The target was a PRC-barrel domain-containing protein, with the sequence: MVDRRLTQMHGLPVVLPDARILGIVHDVVLDEEARTCTHLFVTETTDTIIEGGMHVSIPWSWVRSISDVILLRWFPPTPIPRRPDS

The starting binder was a nanobody (VHH), with the sequence: QVQLVESGGALVQPGGSLRLSCAASGFTVSTNIVSWYRQAPGKEREWVAAINGLVNVISYEDSVKGRFTISRDDARNTVYLQMNSLKPEDTAVYYCARHPLQRERGRQYWGQGTQVTVSS

The predicted pose of the binder on its target:
Amino acid sequence: MVDRRLTQMHGLPVVLPDARILGIVHDVVLDEEARTCTHLFVTETTDTIIEGGMHVSIPWSWVRSISDVILLRWFPPTPIPRRPDS
Amino acid sequence: QVQLVESGGALVQPGGSLRLSCAASGFTVSTNIVSWYRQAPGKEREWVAAINGLVNVISYEDSVKGRFTISRDDARNTVYLQMNSLKPEDTAVYYCARHPLQRERGRQYWGQGTQVTVSS
């Protein structure tokens, strides 16, 4: 069991099960009443994964591990185009 | 300009082995994300394996774990897919792709593909 300060979460890459980079952790979202972490707030997202490069909140339950990257155990399927330039 | 060229596809018997190559130009494989996909006739293209040089992550689709190994040769700027214990279900056109990095305009680049046929 390893603990981590919340400021140390900032800047970690979020990596999908297929090794693509979703984006970068900007913040951790808390439930203030329960005083628990609920989501990772992810910015600088890859626009082939997140349309428009929008910021997304990733549920904590999707996280597989936290180290020098955050690995997700699961992410919704994304379309795979036949040819990107056709 | 980004280019990927696959080679090494062949006709092999079940249980055989092949090594596919993906020669890359216009980017450096060691600092990029390169994946192998495959598409069987009448099926959707599916992800097979990936090597992410930015964060040193290698990942495989479940049905190929233990049989396929992705690797790279940085001097040749080439990614490989070593395929062992091949099954008829592995028959497909295999494509390599370069995924866009963070902050890049969203374009995935693909090679033209190489045919792998596993048949007795």

The site comprised target strand residues P13, V15, G23 and I24, together with loop residues P17 to I21, E44 to T48, V69 and I80 to P84. Initially, the binder's CDR1 and CDR2 lay mainly against the P17 to I21 loop, CDR3 reached target R20, I24, E44, D47 and T48, and framework residues met target D18, I80, R83 and P84. Numbering is sequential along each chain and follows no antibody scheme.

All structures and outcomes reported here were computed predictions, plausible but untested by experiment. Each variant was compared with its parent, the best design up to that point.

## Variant 1: positions 33 and 109

It seemed that I to F at position 33, with Y to T at position 109, left predicted affinity far lower. In the parent, CDR1 residue I33 rested against target R20 and I21, while Y109 in CDR3 had no stable contact. The variant could not be placed reliably. An aromatic ring may have crowded the target loop, but the mutations were not tested separately, and neither was kept.

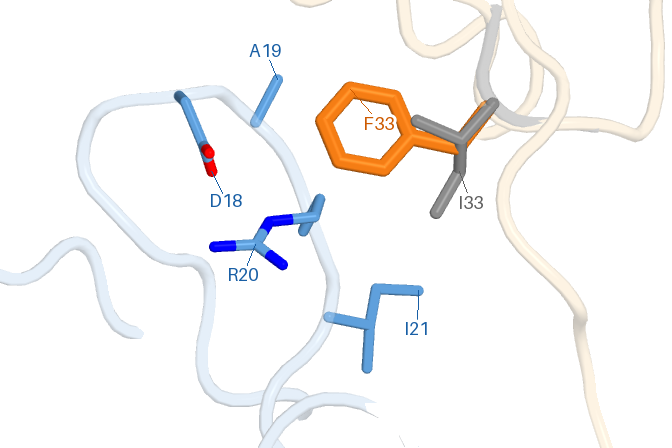
I to F at position 33, overlaid on the parent's pose, with the old side chain gray, the new one orange and target D18, A19, R20 and I21 blue. In every panel, a dashed line is a polar contact in that particular model; only those that persist from model to model count as bonds in the text.

## Variant 2: positions 59 and 106

The variant with S to P at position 59 and G to L at position 106 was predicted to bind far less tightly than the parent. S59 in CDR2 had hydrogen-bonded to the backbone of target P17 and lain against D18, whereas G106 in CDR3 only grazed target D47 and T48. No dependable complex emerged. Loss of the serine hydroxyl or of glycine's flexibility could have contributed, and the parent was retained.

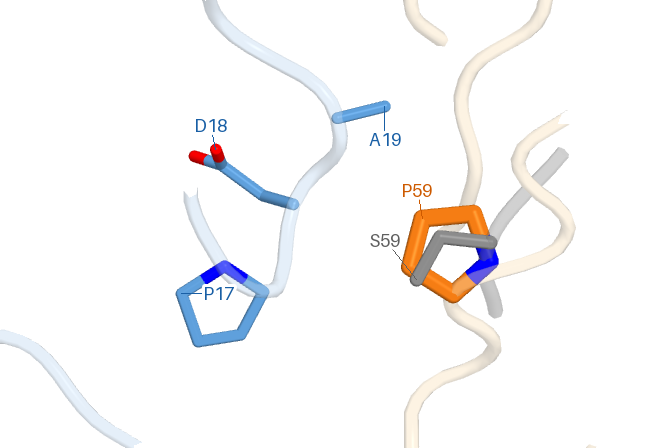
S to P at position 59, overlaid on the parent's pose beside target P17, D18 and A19.

## Variant 3: position 59

The effect of S to W at position 59 on modelled binding was strongly negative. The binding mode became uncertain, and the mutation was dropped. Tryptophan is much larger than serine and lacks its hydroxyl, which suggested that the position beside target P17 and D18 favored a small hydrogen-bond donor.

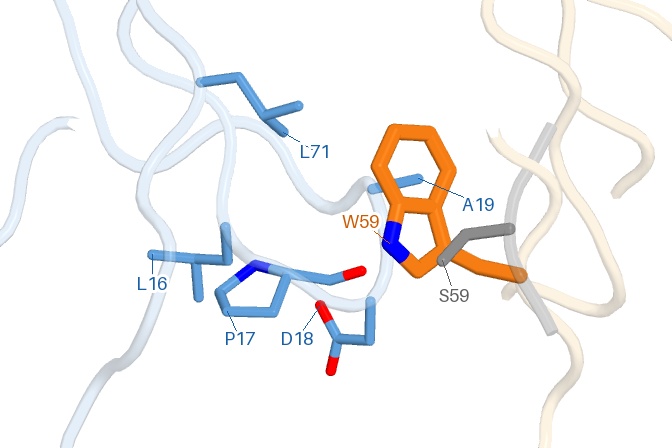
S to W at position 59, with target L16, P17, D18, A19 and L71.

## Variant 4: position 108

With Q to D at position 108, predicted binding improved. In CDR3, Q108 had brushed target P81 and P84, while D108 lightly touched target T48. Elsewhere, binder L54 lost its contact with target I21. These changes did not explain the gain. A negative charge may have suited a site containing R20, R82 and R83, although D108 formed no salt bridge. This variant became the parent.

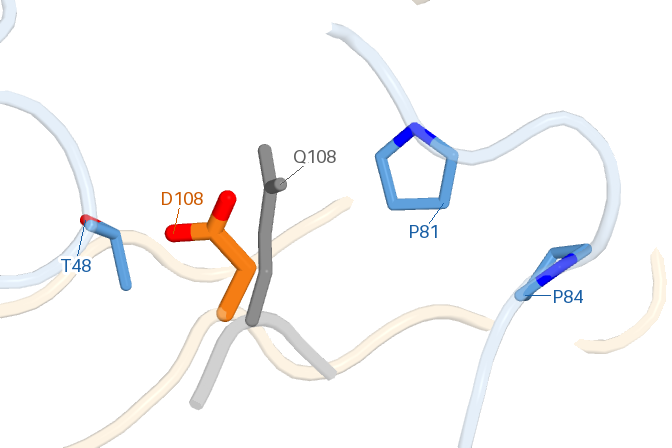
Q to D at position 108, with target T48, P81 and P84.

## Variant 5: positions 50 and 105

In the variant with A to N at position 50 and R to N at position 105, the computed association was far weaker than in the parent. A50 in CDR2 had skimmed target D18 and A19, and R105 in CDR3 had formed a salt bridge with target D47. Without a reliable structure or single mutants, crowding at position 50 could not be distinguished from loss of the charge pair. Both mutations were discarded.

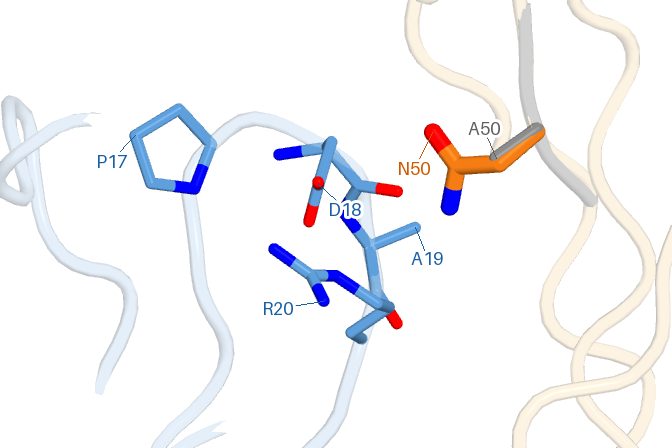
A to N at position 50, overlaid on the parent's pose beside target P17 to R20.

## Variant 6: position 107

As for R to K at position 107, predicted binding stayed about where it was. Both basic side chains made only glancing contact with target T48, consistent with a conservative exchange at a peripheral CDR3 position. Binder V57 gained a contact with target V15, without evident benefit, and R107 was retained.

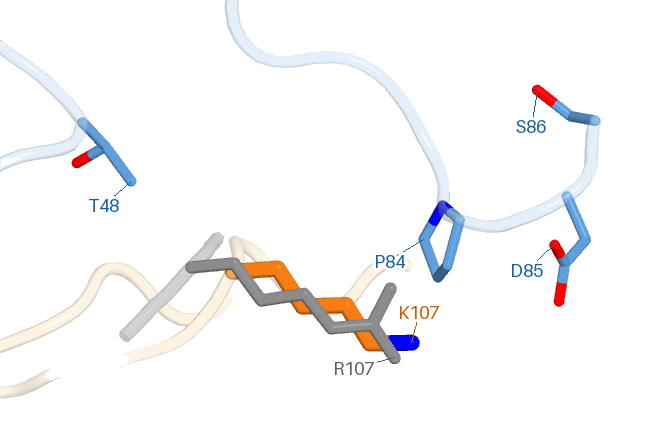
R to K at position 107, with target T48, P84, D85 and S86.

## Variant 7: position 108

It appeared that D to H at position 108 left predicted affinity much lower. The variant had no well-defined placement, and the marginal contact of D108 with target T48 hardly accounted for so large a loss. Aspartate's charge or small size may have mattered more than its direct contacts. D108 was kept.

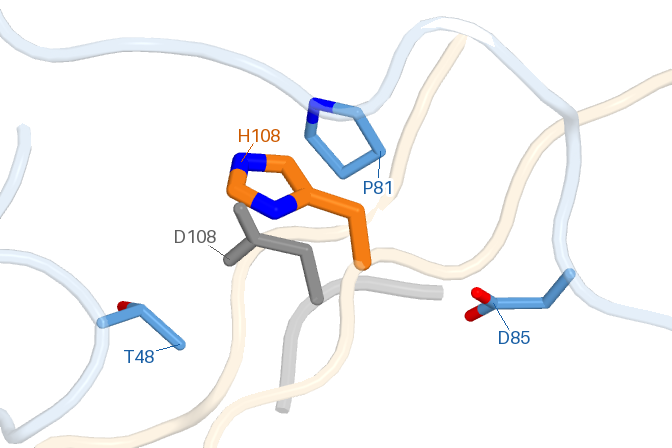
D to H at position 108, with target T48, P81 and D85.

## Variant 8: position 101

Taken alone, L to T at position 101 gave a variant expected to bind more tightly than the parent. Either residue made only slight contact with target T46, but the CDR3 neighbor Q102 gained a backbone hydrogen bond to T46. The smaller side chain may have let the two loops settle together. T101 was carried forward with D108.

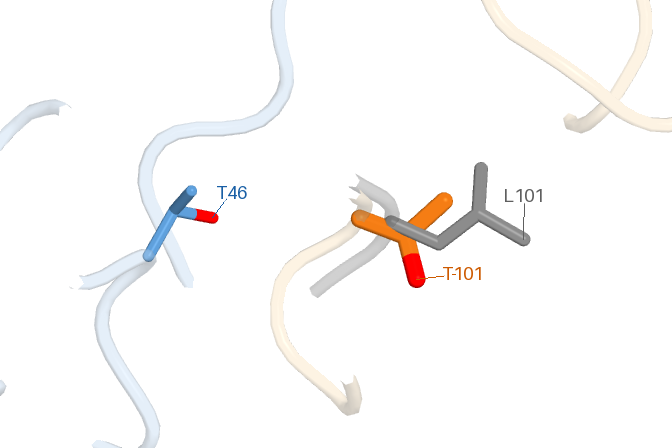
L to T at position 101, with target T46.

## Variant 9: position 108

The computed effect of D to Y at position 108 on binding was strongly negative. Aspartate had just reached target T48, and no trustworthy arrangement was obtained with tyrosine. As with histidine, a bulky ring without negative charge seemed poorly suited to this position. The parent was unchanged.

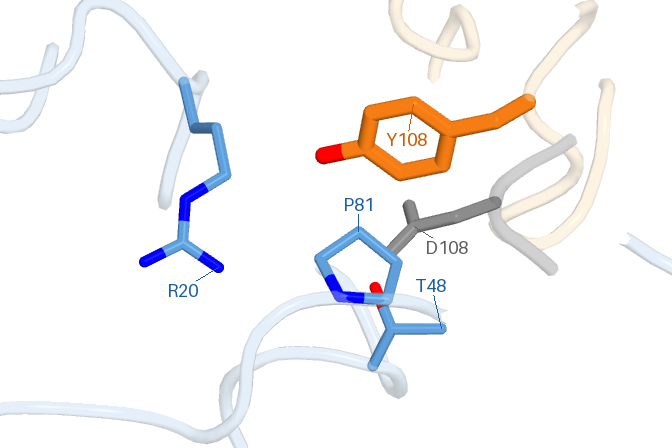
D to Y at position 108, with target R20, T48 and P81.

## Variant 10: position 108

With D to H at position 108, now in the parent carrying T101, modelled binding suffered severely. A complex in which D108 grazed target T48 again gave way to an uncertain one. The benefit of T101 apparently could not make up for losing aspartate, and the mutation was dropped.

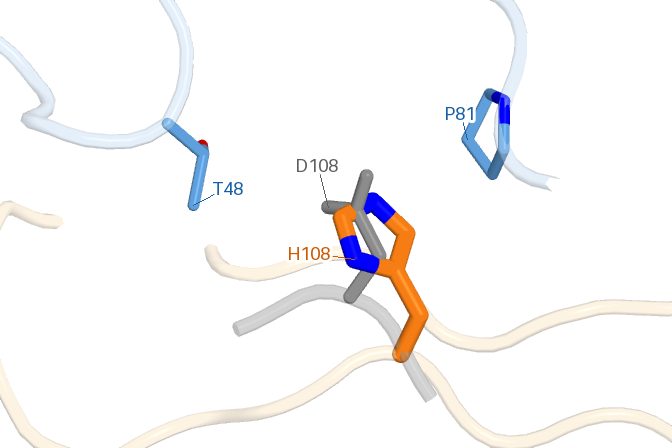
D to H at position 108, with target T48 and P81.

## Variant 11: positions 55 and 108

In the variant with V to D at position 55 and D to Q at position 108, the predicted interaction was far weaker than in the parent. V55 in CDR2 had nestled against target P13 and V69, a nonpolar patch where burying a carboxylate would probably be costly. The second mutation reversed the earlier favorable change near target T48. Either could have contributed, and the new contacts could not be assigned. Neither was kept.

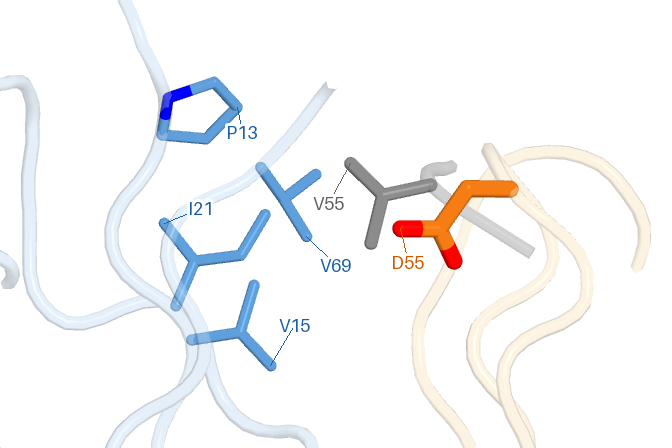
V to D at position 55, overlaid on the parent's pose beside target P13, V15, I21 and V69.

## Variant 12: positions 102 and 108

When Q to I at position 102 was combined with D to H at position 108, predicted binding became far worse. Q102 had lain against target I21, G23 and I24 and made a backbone hydrogen bond to T46. The variant yielded no credible complex and was set aside. Because H108 alone had been similarly damaging, little could be inferred about isoleucine.

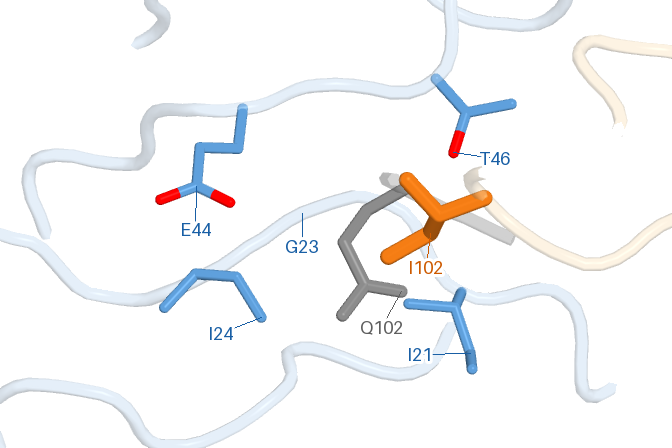
Q to I at position 102, with target I21, G23, I24, E44 and T46.

## Variant 13: position 105

It seemed that R to K at position 105 left computed affinity roughly where it was. In this parent, R105 only brushed target D47. Lysine made no persistent contact, and binder W110 lost its packing with target P84. Neither contact appeared critical, at least with the positive charge preserved. R105 remained.

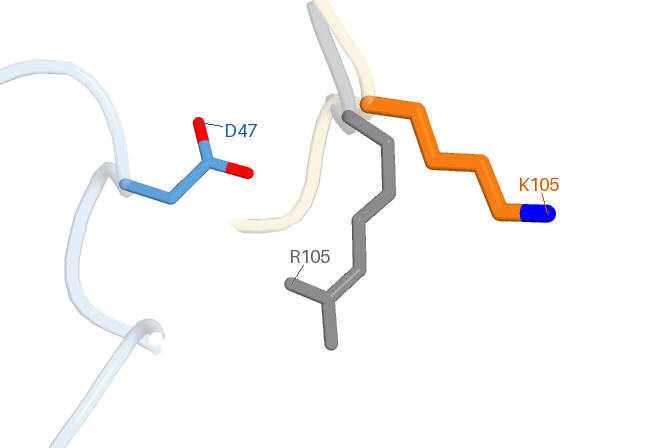
R to K at position 105, with target D47.

## Variant 14: positions 33 and 102

The variant with I to Q at position 33 and Q to G at position 102 was expected to bind less tightly than the parent. Q33 hydrogen-bonded to the backbone of target D18 and R20 and lay against A19 and R20, but lacked isoleucine's contact with I21. G102 kept the backbone bond to target T46 while losing the packing against I21, G23 and I24.

Elsewhere, binder V55 and W110 gained contacts with target I21 and R83, respectively, and binder P100 lost target T48. The new hydrogen bonds apparently did not offset the lost packing, though neither mutation was isolated. The parent was retained.

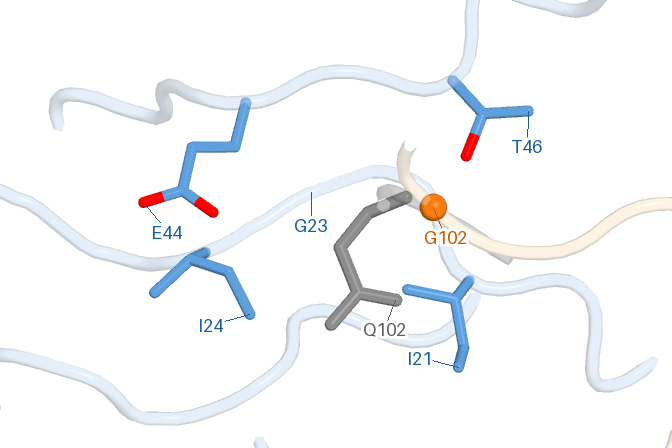
Q to G at position 102, with target I21, G23, I24, E44 and T46.

## Variant 15: position 101

The effect of T to A at position 101 on predicted binding was essentially neutral. Threonine had lightly touched target T46, and alanine made a backbone hydrogen bond to it. Threonine's hydroxyl thus seemed dispensable, and its advantage over leucine more probably reflected smaller size. T101 was kept.

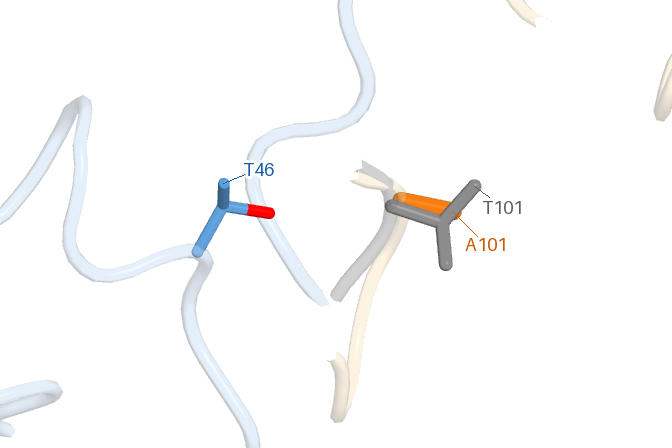
T to A at position 101, with target T46.

## Variant 16: positions 102 and 103

With Q to N at position 102 and R to K at position 103, modelled binding improved. N102 retained the contacts with target I21 and G23 and the backbone bond to T46. It gave up I24, but packed against T46 and hydrogen-bonded to the backbone of E44. Binder T101 also gained contact with target I21.

K103 had no lasting contact, so the salt bridge from R103 to target E44 was lost. The shorter amide at position 102 may have fitted the target backbone more closely, although this variant alone could not apportion the gain. Both mutations were carried forward.

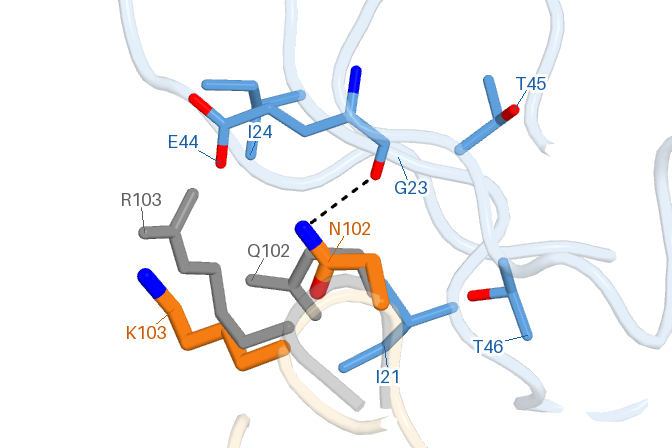
Q to N at position 102 and R to K at position 103, with target I21, G23, I24 and E44 to T46.

## Variant 17: positions 101 and 108

In the variant with T to S at position 101 and D to M at position 108, the computed association was much weaker than in the parent. There, T101 had rested on target I21 and D108 on target P81. The variant could not be positioned with confidence and was discarded. Earlier results pointed to the loss of aspartate, but a contribution from serine was not excluded.

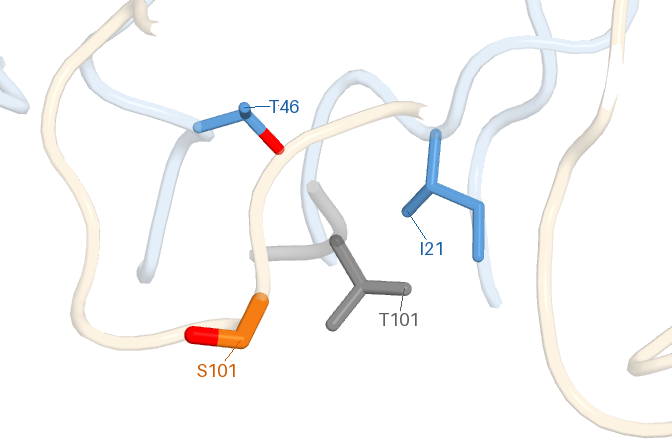
T to S at position 101, overlaid on the parent's pose beside target I21 and T46.

## Variant 18: position 102

As for N to S at position 102, predicted binding got worse. Serine kept the contact with target G23 and the backbone bond to T46, but lost the packing against I21 and T46 and the hydrogen bond to E44. Binder V57 also lost target V15 and A19, and binder T101 lost target I21. Serine was probably too short to span this part of the site, and N102 was retained.

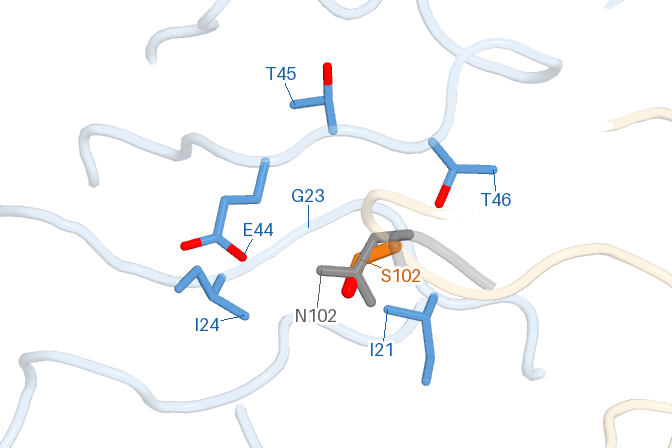
N to S at position 102, with target I21, G23, I24 and E44 to T46.

## Variant 19: position 103

It appeared that K to R at position 103 left predicted affinity about the same. Neither side chain engaged the target steadily, so restoring arginine did not restore the salt bridge to target E44. This reversion implied that the gain in variant 16 came mainly from N102. K103 was kept.

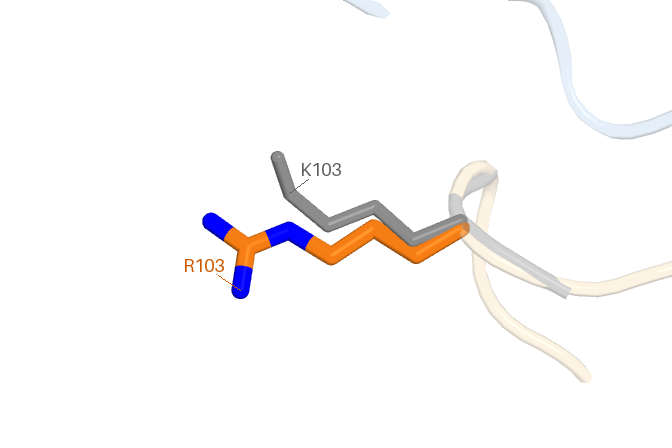
K to R at position 103, with no target residue near enough to be drawn.

## The best design and the target's preferences

The best design overall was variant 16, with the sequence: QVQLVESGGALVQPGGSLRLSCAASGFTVSTNIVSWYRQAPGKEREWVAAINGLVNVISYEDSVKGRFTISRDDARNTVYLQMNSLKPEDTAVYYCARHPTNKERGRDYWGQGTQVTVSS

It differed from the start by L to T at position 101, Q to N at position 102, R to K at position 103 and Q to D at position 108, all in CDR3. Its predicted binding was far better than that of the starting nanobody, and its interface was modelled with confidence.

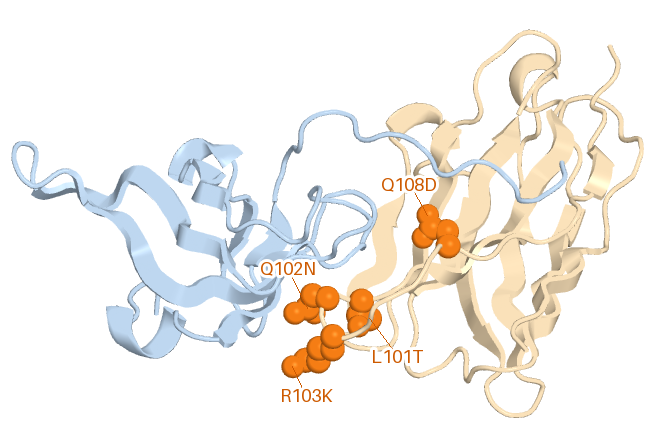
The whole final complex, with the target pale blue, the binder pale orange and the side chains that differ from the start as orange spheres.

The predictions favored a binder that combined nonpolar packing with hydrogen bonds to the target backbone. Binder I33, L54, V55 and V57 covered the surface formed by target P13, V15, A19, I21 and V69, while binder N52 and S59 bonded to the backbone of target A19 and P17, respectively. Framework residues Y37, R45, Y95 and W110 lay against the target's I80 to P84 loop, and binder G111 and Q112 made backbone hydrogen bonds to target R83. These framework positions were never varied, so their preferences remained untested.

The clearest predicted preferences were for aspartate at position 108, asparagine at position 102 to reach both target I21 and the E44 backbone, a small residue such as threonine or alanine at position 101, and serine at position 59. Positions 103, 105 and 107 accepted either arginine or lysine. The predictions disfavored histidine or tyrosine at position 108, tryptophan at position 59 and shortening to serine at position 102. With less certainty, because the evidence came from paired mutations, they also argued against replacing I33, enlarging A50, introducing proline at position 59 or placing an acidic side chain on the nonpolar patch beneath V55.